A helical surface that mixes greasy and charged side chains poses a double problem: a binder must cover the hydrocarbon without stranding the polar groups beside it. Here the target is a RiboL-PSP-HEPN domain-containing protein from Rhodobacterales, and the binder is a nanobody. All structures and binding effects below are inferred by computation, not observed.

Target sequence: MFSVTIVATYESIIKETLIEYAGRFHSKYQSHVEGDFSKMNARISLDNLKAYSIQFGLAPWRDADAPRNATTFHKVLHLDRPIIERRFRKDLAASYGNLFRWRNDYAHERTASTTFGEVYESHRVGQYVIRAFVKAFEQG

Starting nanobody: EVQLVESGGGLVQAGGSLRLSCAASGSISSALEVGWYRQAPGKQRVVVASIVGFGIANYSNSVKGRFTISRDNAKNTVYLQMNSLKPEDTAVYYCWLISEDLEDYWGQGTQVTVSS

Structure prediction before any mutation:
């Protein structure tokens, strides 16, 4: 199923990003993160990603209008979201979230609950959440 | 500014194969999407195949199973392997890219003609 492939790819990228980031500090921490994240196949919702950015100690978003406890991941996402949504005329959070709902529907029912075209378009938009996460962690 | 240059088009008999190449002057690994459109005489330009973020390929129904898109990030090149060609595949094929800055770039096109 196309949504299953997309979600698995996103999960792999998130795991690699966090493992690489942890490795900047110590190889033992990197190995610990690798072990923990082998079980994260369903835990990359937008809220999970925001929580990881806090948990891993990403630099805080320090602008006067920044939300409380926001990190540079929140900032990157905030700055890029309206541009992406205008370009593709789709809600970013919904596009990202729908991919997991459709993956879960398929896994439970063994049938597709949406069209191939909708999954494709949601991936075109939703991939940006992953790119924002990677960009934020590359910047530190 | 990204420049895209297609090559590999030509005349081929039905049932034959061609491989199109698209050399990019900038990084294709950072692009949001790279791919191929085609335009048959008197028709609109339509998508054929694309690689959308993180190497995930998509195909139009008319080419699925016959065409394969791939890329070589080290060479900044996108490929379209076209097998089992049919006369209705006759078109000008355009390489296309959406940059990380959300700008669209197009090649000049390469002609593919499939004779019966």
């Amino acid at each position: 199923m196309f949504s299953v492939t997309i979600v698995a790819t996103y999960e792999s990228i998130i795991k690699e990003t966090l493992i690489e980031y942890a490795g900047r500090f110590h190889s033992k921490y990197q190995s610990h993160v690798e072990g923990d994240f082998s079980k994260m196949n369903a835990r990359i919702s937008l809220d999970n990603l925001k929580a990881y950015s806090i948990q891993f100690g990403l630099a805080p978003w320090r602008d006067a209008d920044a939300p409380r406890n926001a990190t540079t991941f929140h900032k990157v996402l905030h700055l890029d979201r309206p541009i992406i949504e205008r370009r593709f005329r789709k809600d970013l959070a919904a596009s990202y979230g729908n991919l997991f709902r459709w993956r879960n529907d398929y896994a439970h029912e063994r049938t597709a609950s949406t069209t191939f075209g909708e999954v494709y378009e949601s991936h075109r938009v939703g991939q940006y959440v992953i790119r924002a996460f990677v960009k934020a962690f590359e910047q530190g | 500014e990204v420049q895209l240059v297609e090559s590999g088009g030509g005349l081929v008999q039905a049932g034959g194969s061609l491989r199109l190449s698209c050399a990019a002057s900038g990084s294709i690994s950072s692009a949001l999407e790279v791919g191929w459109y085609r335009q048959a005489p008197g028709k609109q330009r339509v998508v054929v195949a694309s690689i959308v973020g993180f190497g995930i390929a998509n195909y139009s129904n008319s080419v699925k199973g016959r065409f394969t898109i791939s890329r070589d990030n080290a060479k900044n090149t996108v490929y379209l392997q076209m097998n089992s060609l049919k006369p209705e595949d006759t078109a000008v094929y355009y390489c296309w890219l959406i940059s990380e800055d959300l700008e669209d770039y197009w090649g000049q096109g390469t002609q593919v003609t499939v004779s019966s």

Numbering is sequential along each chain, with no antibody scheme. In the starting model, the binder's CDR1 meets the target's Y120, R124, Q127 and R131. CDR2 spans nonpolar residues such as the target's I6, I13 and I130, and CDR3 reaches its I83, I84 and R87. Each candidate makes replacements in the parent, the best binder so far, which stays until a candidate beats it.

We begin with S to P at position 50 and F to L at position 54, both in CDR2. This candidate is predicted to be the weaker binder. In the parent, S50 hydrogen-bonds to the target's Y120, and F54 lies against its Y10, I13, Q127, I130 and R131. Proline has no hydroxyl and leucine covers less surface, but the candidate cannot be placed reliably, so its contacts are unknown.

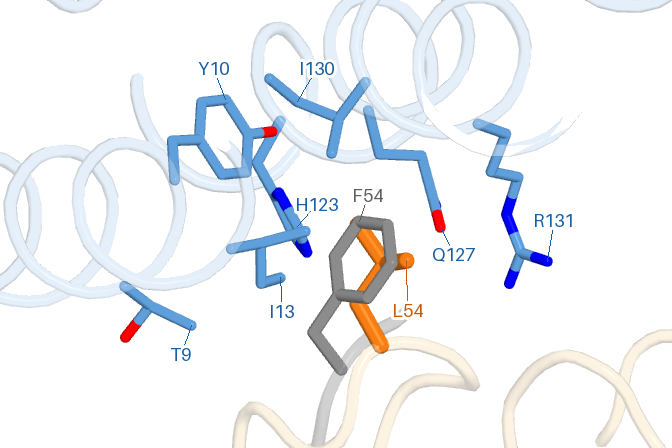
F to L at position 54 near the target's Y10, I13 and I130, with the old side chain gray, the new orange and target residues blue. In every panel, a dashed line is a polar contact in that particular model; some don't hold up in repeat predictions, and the text doesn't count them.

I to A at position 98, in CDR3, is expected to hinder binding. The isoleucine only grazes the target's R87 and R124, and the alanine version finds no dependable placement. Such light contact explains little; perhaps the larger side chain supports the loop.

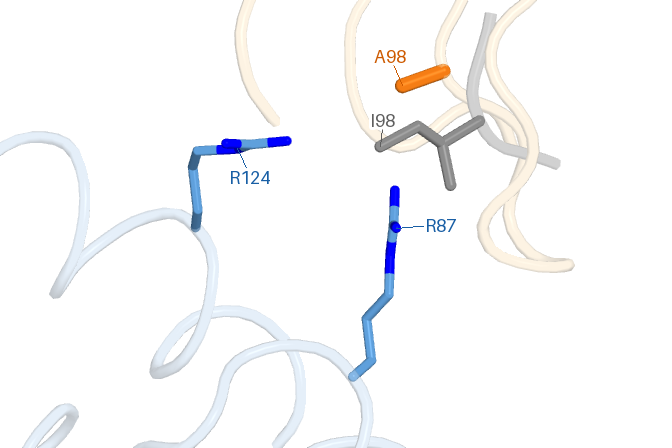
I to A at position 98, with the target's R87 and R124.

For I to V at position 56 with L to F at position 102, the computed call is worse. The binder's I56 rests against the target's F2, I6, T9 and H123, and its L102 against I83 and I84. One side chain shrinks and the other grows, and with the new arrangement uncertain we cannot blame either.

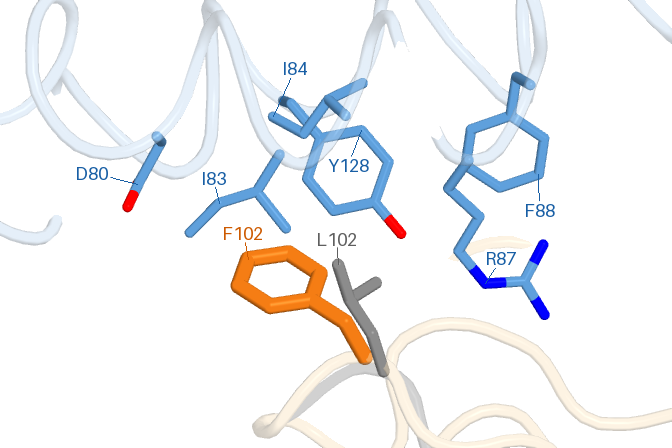
L to F at position 102, near the target's I83, I84 and R87.

Swapping in V to W at position 52, F to L at position 54 and L to I at position 102 is predicted to weaken binding. The parent's V52 fits against the target's Y120, H123 and R124, where tryptophan may be too bulky. No trustworthy complex emerges to check this.

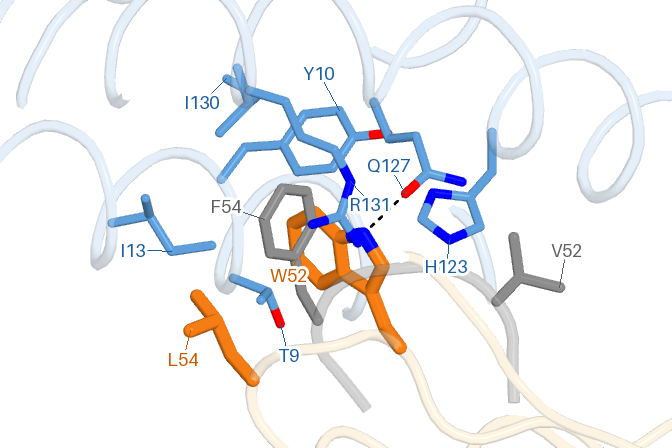
V to W at position 52 and F to L at position 54, near the target's H123 and Q127.

The next candidate has E to K at position 33, G to S at position 53 and F to T at position 54. It is modelled as weaker, with its position unresolved. The binder's E33 forms a salt bridge with the target's R124 and a hydrogen bond with Y120. Lysine would bring like charges together, though losing the ring at 54 could matter too.

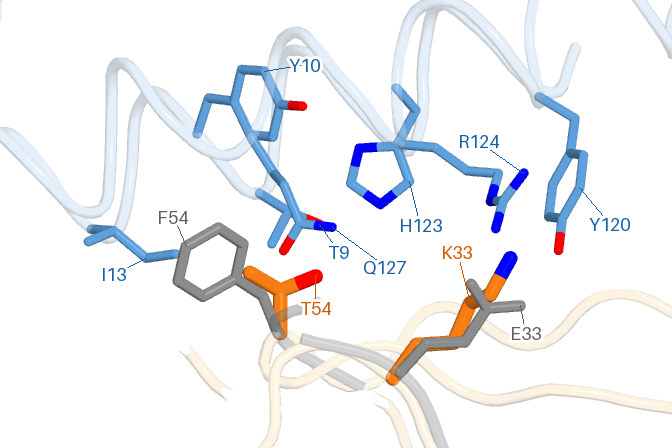
F to T at position 54 and E to K at position 33, overlaid on the parent's pose near the target's I13 and R124.

Together, A to I at position 31, L to R at position 32 and N to D at position 58 are predicted to hinder binding. The parent's A31 and L32 make backbone hydrogen bonds to the target's R131 and Q127, while N58 touches its F116 and Y120. The new contacts are undetermined, but arginine near R131 and a carboxylate beside aromatic rings both look costly.

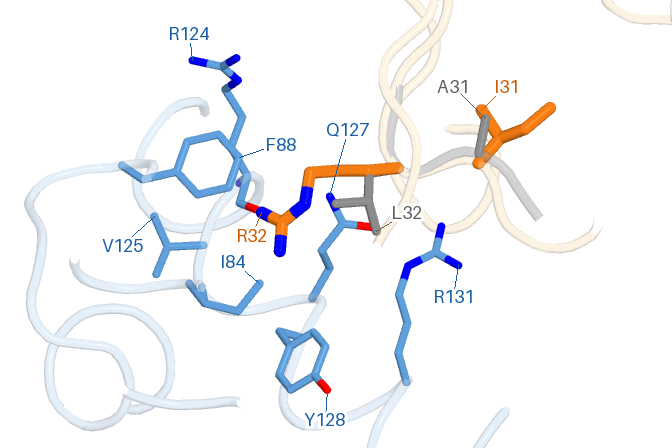
L to R at position 32 and A to I at position 31, overlaid on the parent's pose near the target's Q127 and R131.

For N to F at position 58, the computed call is better. Phenylalanine keeps contact with the target's F116 and Y120 and also reaches F2, so a ring plausibly suits this aromatic patch better than an amide. Elsewhere, the binder's E33 settles against R124, and A31 loses its bond to R131. This candidate becomes the parent.

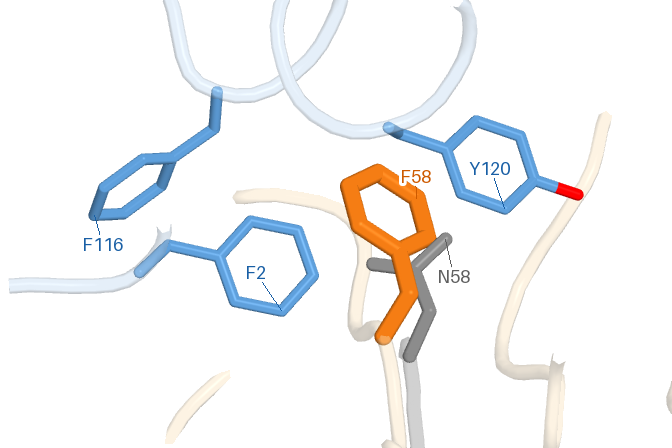
N to F at position 58, with the target's F2, F116 and Y120.

Introducing S to V at position 50 and L to Q at position 102 is expected to leave a weaker binder. Valine touches the target's Y120 without serine's hydrogen bond. In this parent, L102 contacts the target's I84, R87, F88 and Y128; glutamine retains only R87, adding a backbone hydrogen bond. That may be poor payment for the lost nonpolar cover.

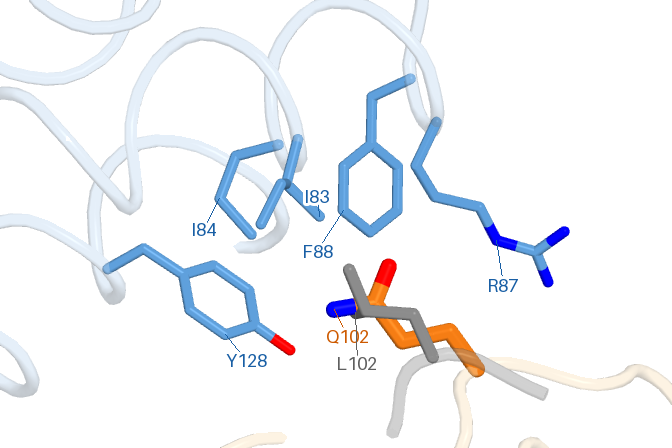
L to Q at position 102, near the target's I84, R87, F88 and Y128.

With E to A at position 33 and G to K at position 53, the candidate is predicted to be much weaker. Alanine cannot form the salt bridge to the target's R124. Lysine adds bulk and charge where the binder's G53 backbone bonds to the target's H123. Either might explain why no stable placement is found.

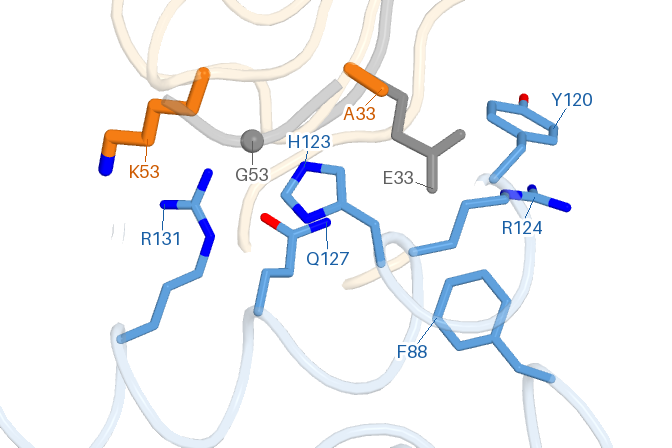
E to A at position 33 and G to K at position 53, overlaid on the parent's pose near the target's H123 and R124.

Combining F to S at position 54, I to V at position 98 and L to Q at position 102 is computed to hinder binding greatly. The model cannot locate this binder with confidence. Each replacement removes hydrocarbon that met the target: near I13 and I130, at F88, and around I84 and Y128, respectively.

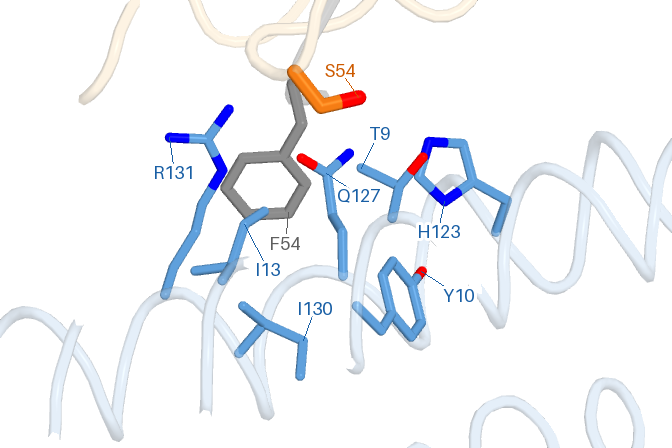
F to S at position 54, overlaid on the parent's pose near the target's Y10, I13 and I130.

For L to I at position 32, G to F at position 53 and F to W at position 54, the predicted call is far worse. The parent's L32 leans on the target's Y128 and R131. Adjacent large rings at 53 and 54 may crowd the helix bearing R131, though the resulting geometry is unclear.

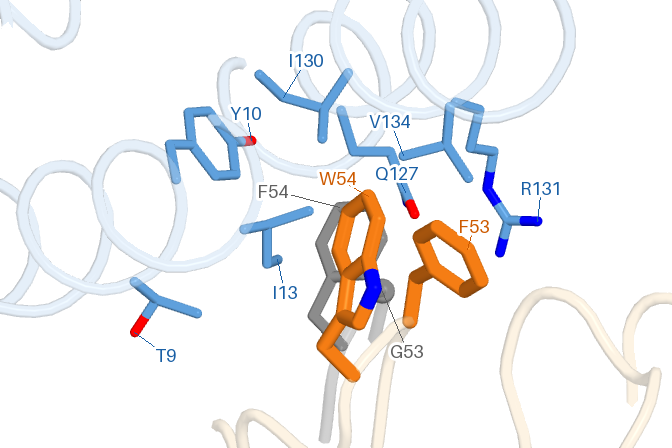
F to W at position 54 and G to F at position 53, near the target's Q127, I130 and R131.

Swapping in F to I at position 54 alone is expected to give a weaker binder. Isoleucine touches the target's Y10, I13 and H123 but lets go of Q127, I130 and R131. The binder's V52, G53 and I56 lose contacts too. Hydrophobicity alone seems insufficient: phenylalanine's shape apparently spans both helices.

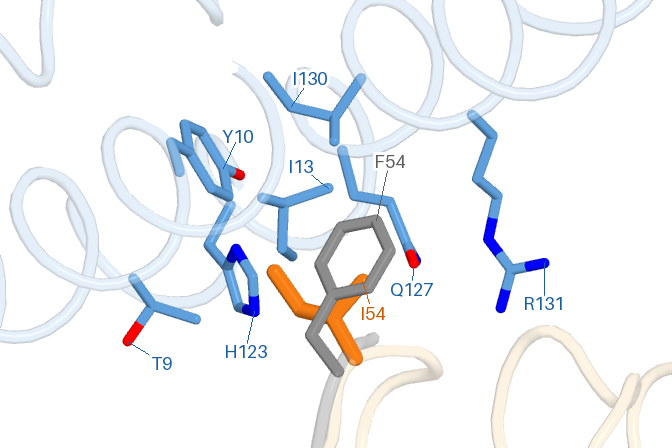
F to I at position 54, near the target's Y10, I13, H123 and I130.

Now take L to W at position 32, E to Y at position 33 and F to D at position 54. This candidate is modelled as far weaker, with no credible placement. It gives up the charged partner of the target's R124 and offers a carboxylate to nonpolar I13 and I130, both likely penalties.

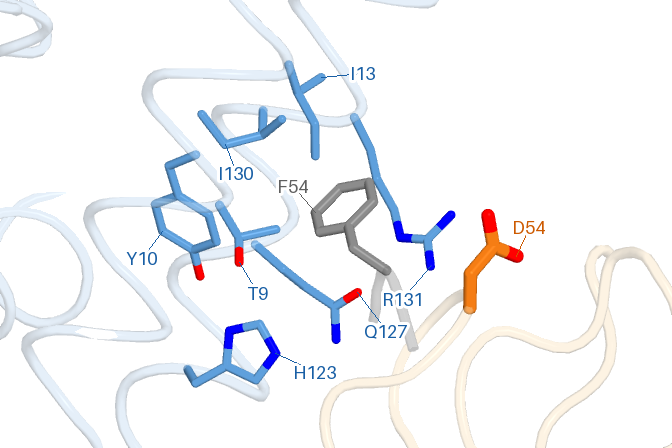
F to D at position 54, overlaid on the parent's pose near the target's I13 and I130.

L to V at position 32, V to T at position 52 and D to G at position 101 are together predicted to help binding. Valine keeps the target's Y128 but releases R131. Threonine, similar in shape to the valine it replaces, stays against Y120 and H123, leaves R124, and hydrogen-bonds to H123 as the binder's G53 loses its bond there. Neither residue at 101 holds steady contact. The hydroxyl may help, but credit belongs to the set, and all three enter the parent.

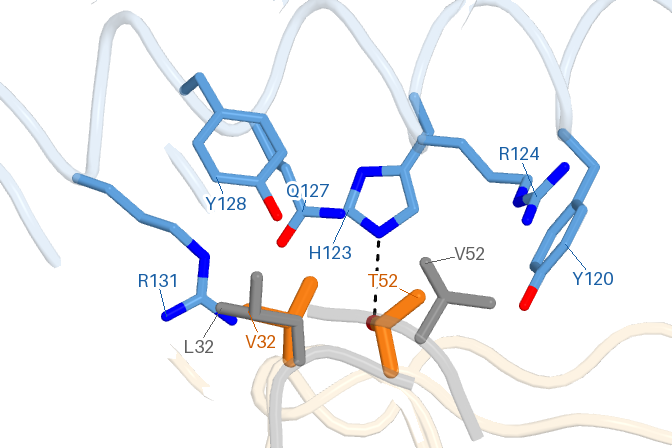
V to T at position 52 and L to V at position 32, near the target's H123 and Y128.

For E to D at position 33 with F to N at position 58, the computed call is far worse, and the complex is poorly defined. Aspartate keeps the charge but may be too short to engage the target's Y120 and R124. Asparagine also removes the ring lying against Y120.

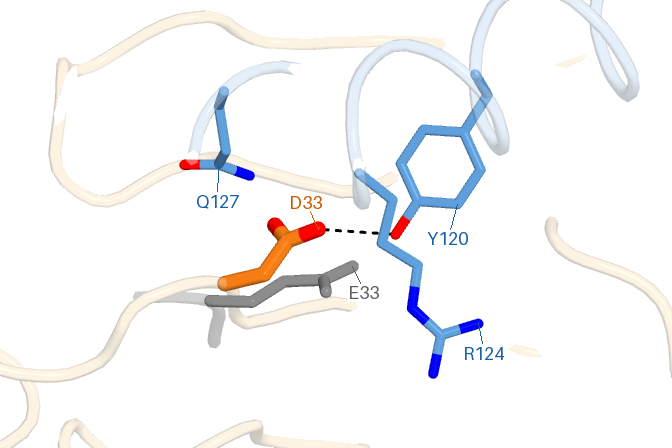
E to D at position 33, near the target's Y120 and R124.

Introducing S to Q at position 50, T to V at position 52 and F to W at position 54 is predicted to weaken binding. Glutamine touches the target's Y120 without a hydrogen bond, and the binder's E33 loses its own bond there. Valine regains R124 and bonds to H123 through its backbone. Tryptophan holds I13, I130 and R131 but leaves Y10, H123 and Q127, suggesting that a bigger ring fits less well.

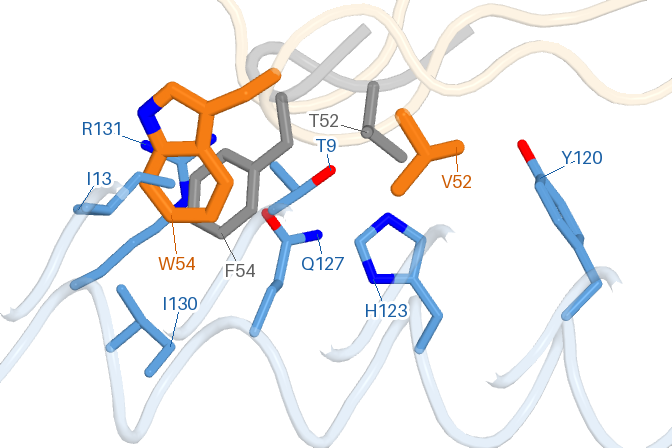
F to W at position 54 and T to V at position 52, near the target's I13, H123 and I130.

The candidate with S to N at position 50 and I to L at position 98 is predicted to be the stronger binder. Asparagine rests on the target's Y120 in place of serine's hydrogen bond, leucine brushes R87 and F88 rather than R87 and R124, and the binder's F54 gains T9. These modest shifts do not clearly explain the gain. Both replacements are kept.

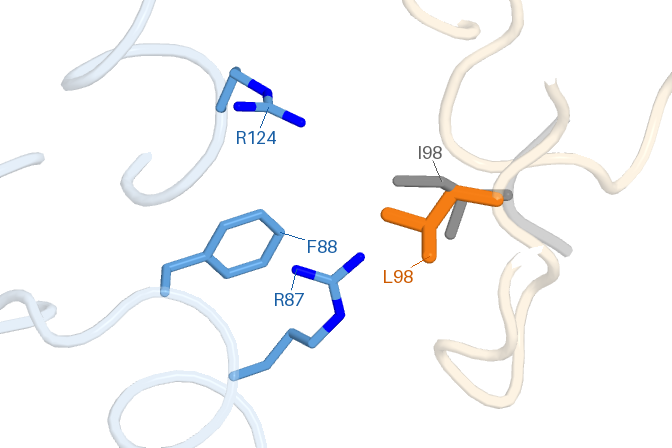
I to L at position 98, with the target's R87, F88 and R124.

That last candidate is the best overall, carrying V32, N50, T52, F58, L98 and G101. It is predicted to bind far better than the start, with moderate confidence in the modelled interface.

Final nanobody: EVQLVESGGGLVQAGGSLRLSCAASGSISSAVEVGWYRQAPGKQRVVVANITGFGIAFYSNSVKGRFTISRDNAKNTVYLQMNSLKPEDTAVYYCWLLSEGLEDYWGQGTQVTVSS

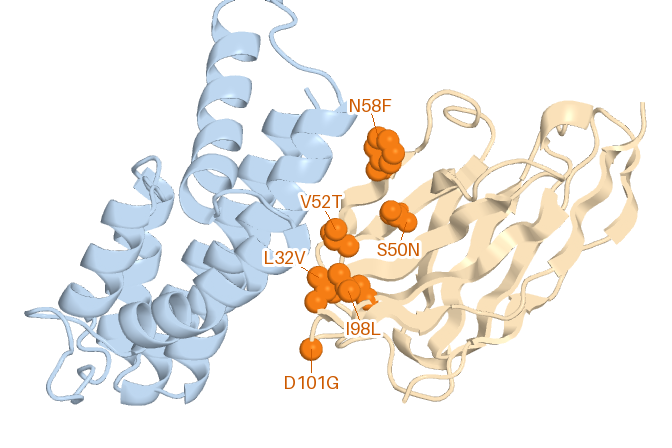
The final complex, with the target pale blue, the binder pale orange and side chains changed from the start as orange spheres.

What does this target want? The predictions favor phenylalanine at binder position 54, between the helices bearing the target's I13 and I130, and another at 58, against Y120. They favor glutamate at 33 for the target's R124 and Y120, and a compact residue such as threonine at 52 for H123. Binder I56 and L102 supply nonpolar contact, and D104, never varied, pairs with the target's R87.

The predictions argue against trading the ring at 54 for isoleucine or trimming 98 to alanine. Less certainly, since these replacements came in groups, they disfavor polar or oversized residues at 54, bulk at 52 or 53, and shortening, neutralizing or reversing the acid at 33.